# A minibinder against the heat shock protein HspQ

The surface covered by the binder on HspQ, a small heat shock protein from Pseudomonadota, ran from a loop near the N-terminus, across a strand bearing acidic and nonpolar side chains, to another loop and the helix after it. The starting design, a 76-residue minibinder, met it with two strands, its second helix and neighbouring loops.

Target sequence: MLAPAPTASFRLGQIVRHKEHGYRGVVYDVDPAYQGSDAWLERNVGEAAPTRAAPWYYVIVDEEDAETYVPEQHLEADDSGEPVWHPELDELFHELRDGVYVPRQLAN

Starting binder sequence: GKKYELVPANPEFQEEAAKVQKELKKLLEEILKKIPDSDKEGKADAYDAYFELFREHLALLRKKFGVSQYEAIEIQ

All structures and effects on binding described here were computed, not measured. Each variant was built on, and compared with, the best design up to that point, called the template. Edits always refer to binder residues.

## 1. K2H/F65E

Together, K2H and F65E were predicted to be harmful. In the binder's opening loop, K2 had only grazed the target's A8 and S9, whereas histidine hydrogen-bonded to target T7 and E72. On helix 2, F65 had no steady target contact, and glutamate merely brushed target L106. Meanwhile, binder K3 lost its hydrogen bond to target S9, and binder S68 its bond to the target's Y28 backbone. Those losses may have outweighed the gains, but neither edit could be blamed individually.

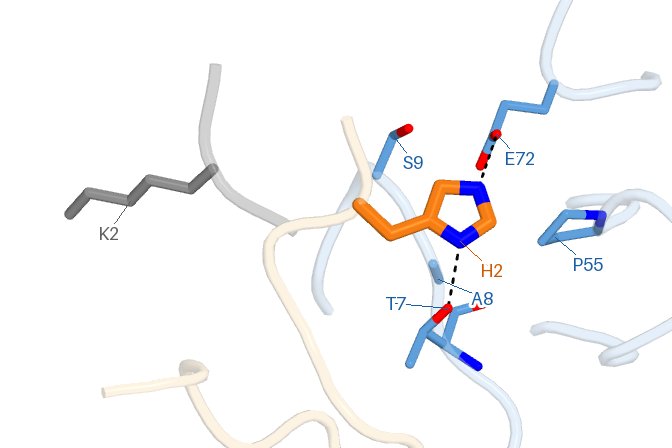
K2H near target T7, A8, S9, P55 and E72, with the old binder laid onto the new pose, the old side chain gray, the new one orange and target residues blue. Dashes in these pictures mark polar contacts in a single prediction; the text goes by what most predictions agree on, which may be fewer bonds.

## 2. Y70G

Y70G was predicted to be very harmful, and the variant could not be placed reliably on the target. The tyrosine, on binder strand 2, had rested against target V30 and P32. Glycine offers no side chain to cover that nonpolar patch and tends to destabilize strands, so either effect could have contributed.

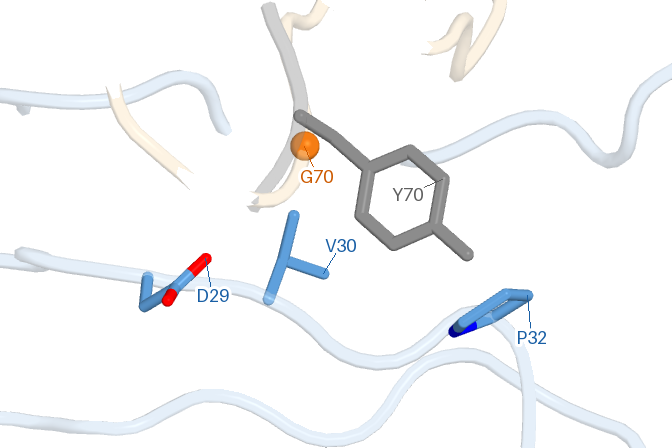
Y70G beside target D29, V30 and P32.

## 3. Y4E

The prediction for Y4E was strongly harmful, with no trustworthy binding mode. Y4, on binder strand 1, had shared a backbone hydrogen bond with target A8 and lain along the loop from A8 to R11. Glutamate might seem suited to a nearby arginine, but the ring's broad surface probably mattered more.

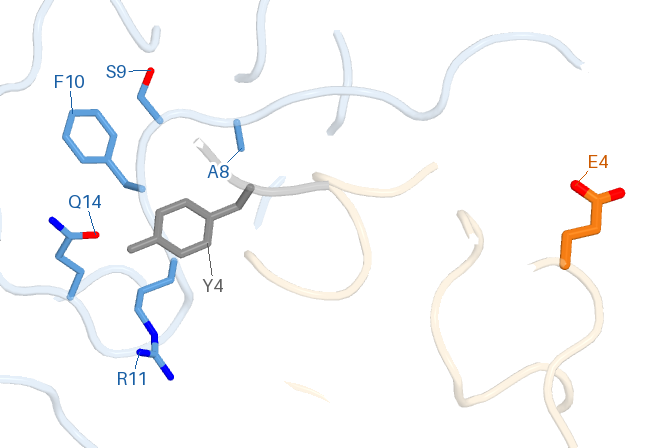
Y4E near target A8, S9, F10, R11 and Q14, with the variant laid onto the earlier design's pose.

## 4. S68K

S68K, too, was predicted to do great harm, leaving the complex uncertain. This loop serine had hydrogen-bonded to the backbone of target Y28 and sat against D29. Lysine could in principle pair with that aspartate, but it was probably too long for a place so close to the target's main chain.

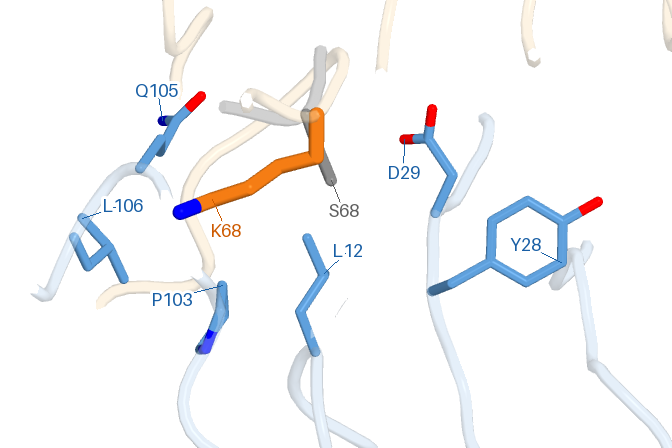
S68K amid target L12, Y28, D29 and L106.

## 5. A72R

Changing A72 to arginine, A72R, came out as harmful in the prediction. The alanine, on strand 2, had touched target R11. Arginine also reached L12 and V30, while binder Y4 lost contact with target A8. Added bulk may have disturbed the neighbouring strand, and a positive charge beside R11 was unlikely to help.

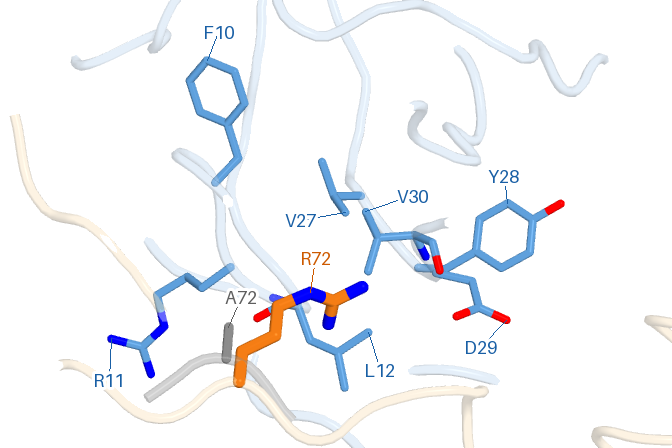
A72R near target F10, R11, L12 and V30.

## 6. F51Y

F51Y was predicted to be helpful and became the template. On helix 2, phenylalanine had contacted target Q35, G36 and Y69. Tyrosine kept Q35 and G36 but exchanged Y69 for S37, and binder R62 settled against target D29. A hydroxyl-bearing ring may have suited this polar loop, although the hydroxyl formed no identified hydrogen bond.

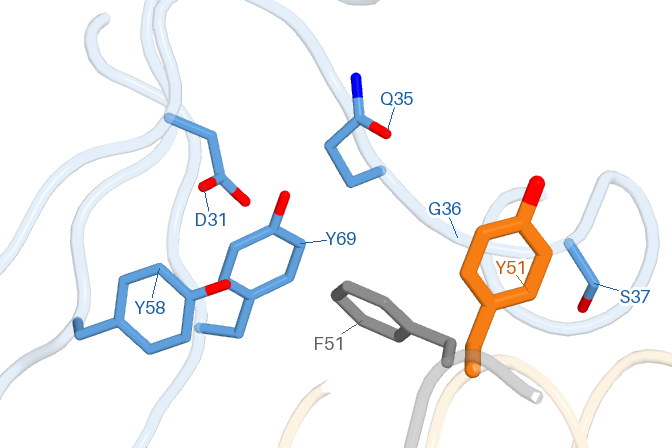
F51Y beside target Q35, G36, S37 and Y69.

## 7. Y51F/F65V

Combining Y51F with F65V was predicted to be severely harmful, and no dependable pose emerged. Y51 had lain against target Q35 to S37, while F65 had only skimmed target L106. The variant differed from the well-placed starting design by F65V alone, which pointed to the valine. Perhaps F65 supported the binder's own fold, since its target contacts explained little.

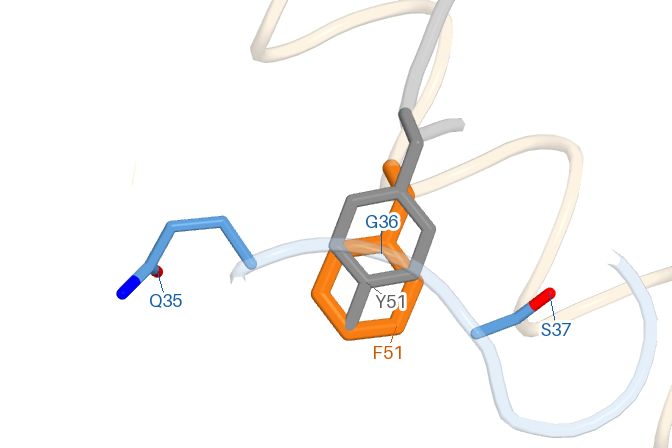
Y51F beside target Q35, G36 and S37.

## 8. A72F

For A72F, the predicted harm was large. Where alanine had met only target R11, the ring also reached F10, L12 and V30. Farther away, binder D48 lost its hydrogen bond to target S37, and Y51 came off Q35 and S37. Extra bulk at one end of the interface may have shifted the binder at the other. As with arginine, more contact did not mean better predicted binding.

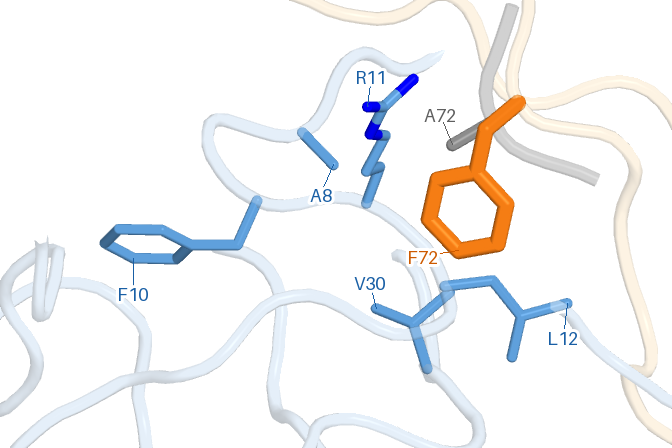
A72F against target F10, R11, L12 and V30.

## 9. K63Q

K63Q was predicted to be harmless but brought no real gain, so the template stayed. This helix 2 lysine had made only fleeting contact with target E91, and glutamine had no steady partner. Any attraction between the charges apparently counted for little.

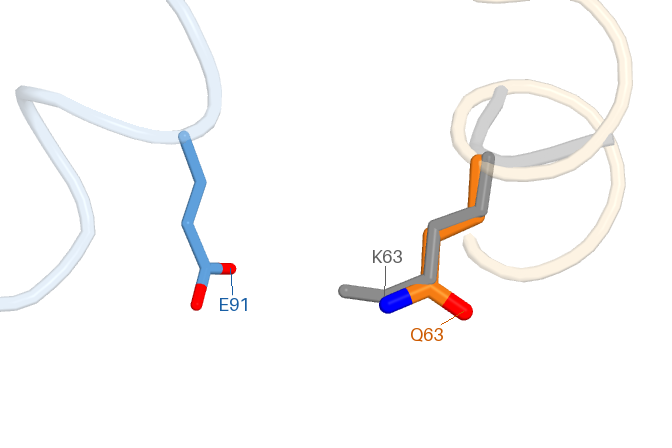
K63Q near target E91.

## 10. K3L

With K3L, the prediction was very harmful and the binder's placement doubtful. The lysine, in the opening loop, had hydrogen-bonded to target S9, which a leucine side chain cannot do. This position seemed to prefer a polar residue, although that bond hardly explained so large an effect.

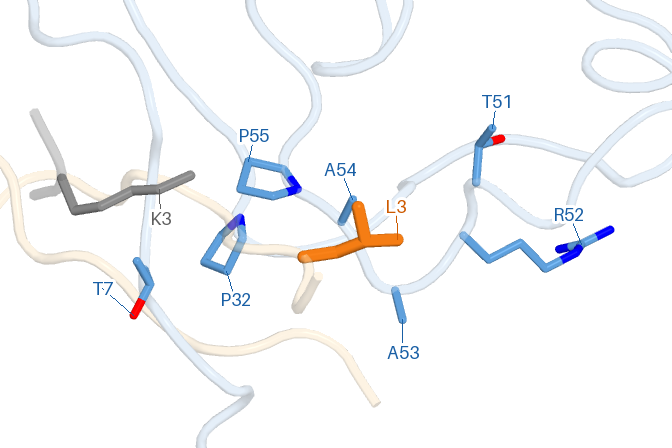
K3L near target T7, P32, R52 and P55, with the variant laid onto the earlier design's pose.

## 11. Y70W

Y70W was predicted to be highly harmful. Tryptophan retained tyrosine's contacts with target V30 and P32 and added a hydrogen bond to the V30 backbone, so the contacts did not account for the result. Taken with Y70G, it suggested a site fitted to tyrosine's size and shape.

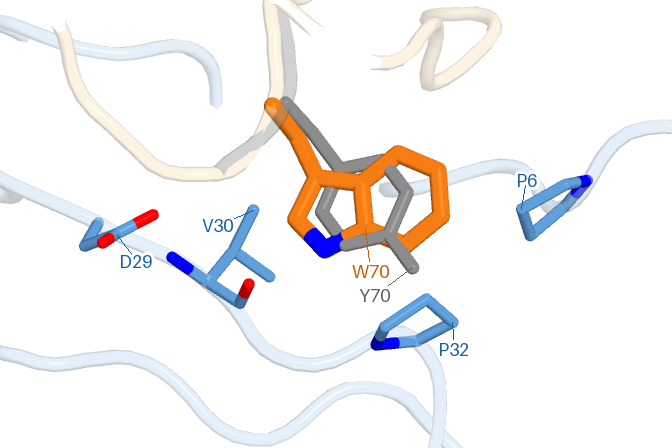
Y70W beside target P6, D29, V30 and P32.

## 12. G66K

The loop edit G66K was predicted to be helpful and was carried forward with Y51. Glycine had lightly brushed target R104, Q105 and L106, and lysine only grazed Q105. Elsewhere, binder L6 gained contact with target T7, but that had also happened in harmful variants. The contacts left this benefit unexplained.

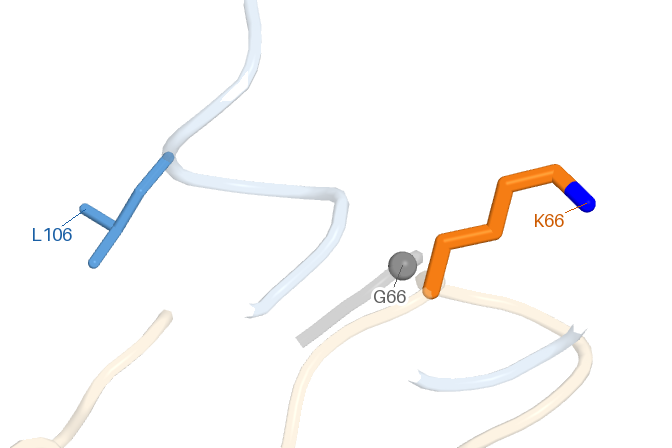
G66K near target L106.

## 13. D48I/Y51F

D48I and Y51F were jointly predicted to be helpful, giving a new template that retained K66. On helix 2, D48 had hydrogen-bonded to target S37 and formed a salt bridge with R43. Isoleucine instead nestled against A39, W40 and R43 of the target helix. F51 kept target Q35 and G36, left S37, and reached W40 and Y69.

The polar partners were not abandoned: binder D45 paired with R43, and the backbone of binder Y47 bonded to S37. A nonpolar cluster around W40 plausibly explained the gain, though neither edit was tested alone on this template.

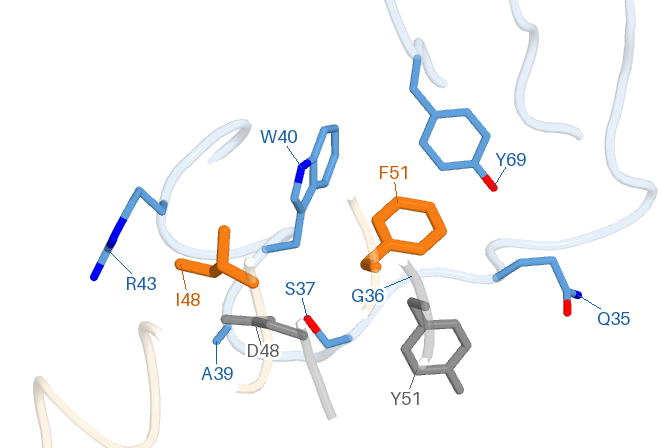
D48I/Y51F against target Q35, G36, S37, A39, W40, R43 and Y69.

## 14. Y4F/L58R

The pair Y4F/L58R was predicted to be very harmful. F4 preserved the backbone bond to target A8 and still lay along S9 to R11, but no longer packed against A8. On helix 2, L58 had leaned on target Y58, whereas arginine formed a salt bridge with target D31. Binder Q69 also lost a hydrogen bond to target D29. The salt bridge may have been a poor trade for nonpolar packing, but the edits could not be separated.

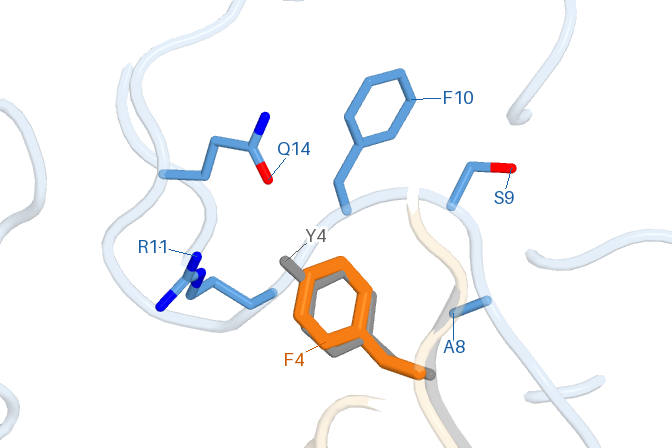
Y4F beside target A8, S9, F10, R11 and Q14.

## 15. R62E

Reversing a helix 2 charge with R62E was predicted to cause major harm. Arginine had lain against target Y28 and D29 and formed a salt bridge with the latter. Glutamate occupied the same spot, placing like charges together, and binder S68 lost its bond to the Y28 backbone. Repulsion in place of attraction was the likely cause.

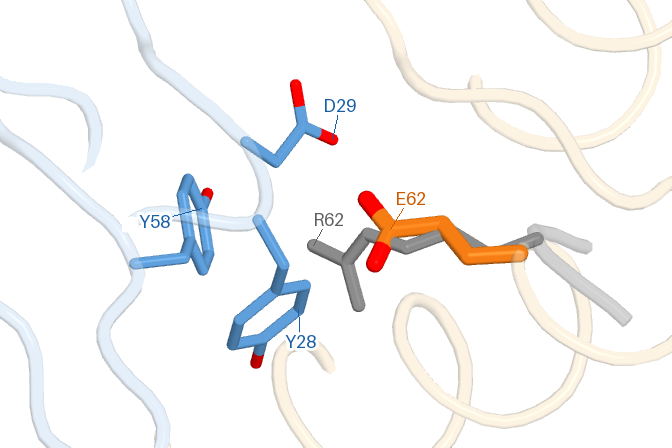
R62E near target Y28, D29 and Y58.

## 16. Y70W/A72Y

Y70W/A72Y, on strand 2, was harmful by prediction. W70 again covered target V30 and P32 and bonded to the V30 backbone, while Y72 extended beyond target R11 to L12 and V30. Binder S68 and Q69 lost hydrogen bonds to target Y28 and D29, respectively, suggesting that the larger rings displaced the preceding loop. Why the pair cost less than Y70W alone had on an earlier template was unclear.

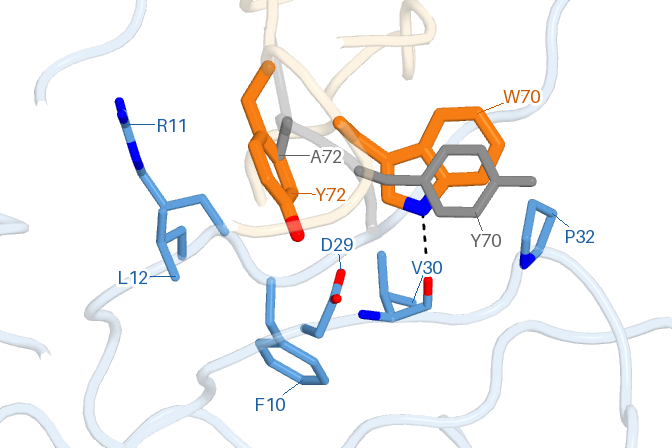
Y70W/A72Y beside target R11, L12, D29, V30 and P32.

## What the predictions favored on HspQ

The best design was variant 13, which differed from the start by D48I and G66K, position 51 having returned to phenylalanine. It was predicted to bind far better than the starting design, with a confidently modelled interface.

Final binder sequence: GKKYELVPANPEFQEEAAKVQKELKKLLEEILKKIPDSDKEGKADAYIAYFELFREHLALLRKKFKVSQYEAIEIQ

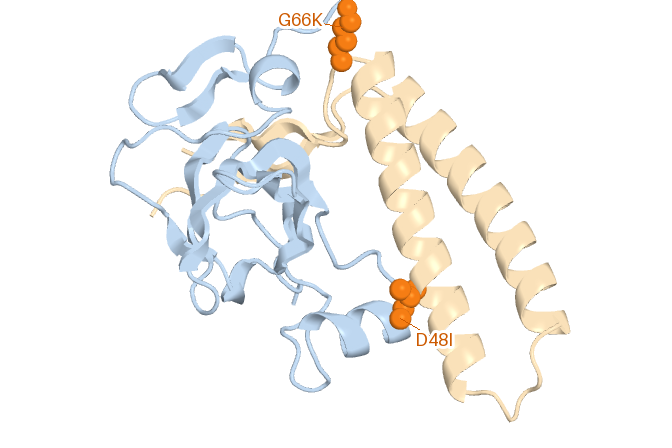
The whole final complex, with the target pale blue, the binder pale orange and side chains that differ from the start shown as orange spheres.

Along the target's N-terminal loop, the predictions favored a polar K3 and a tyrosine at binder position 4. The target's V30 and P32 were covered by binder L6 and Y70, and the latter did best as tyrosine. The acidic D29 and D31 called for complementary partners: a positive R62, with a small S68 and a hydrogen-bonding Q69 beside it.

Around target W40, the favored combination was nonpolar I48 with aromatic F51, while binder E41 and D45 paired with target R43. Binder R55 and L58 covered target Y58. Lysine was preferred to glycine at binder position 66, and F65 seemed worth keeping despite its scant target contact.

The predictions argued against bulk at binder positions 68 and 72, a negative charge facing target D29, glutamate at position 4, and either glycine or tryptophan at position 70. Added contacts often came with worse predicted binding, so they were best judged by what happened across the rest of the interface.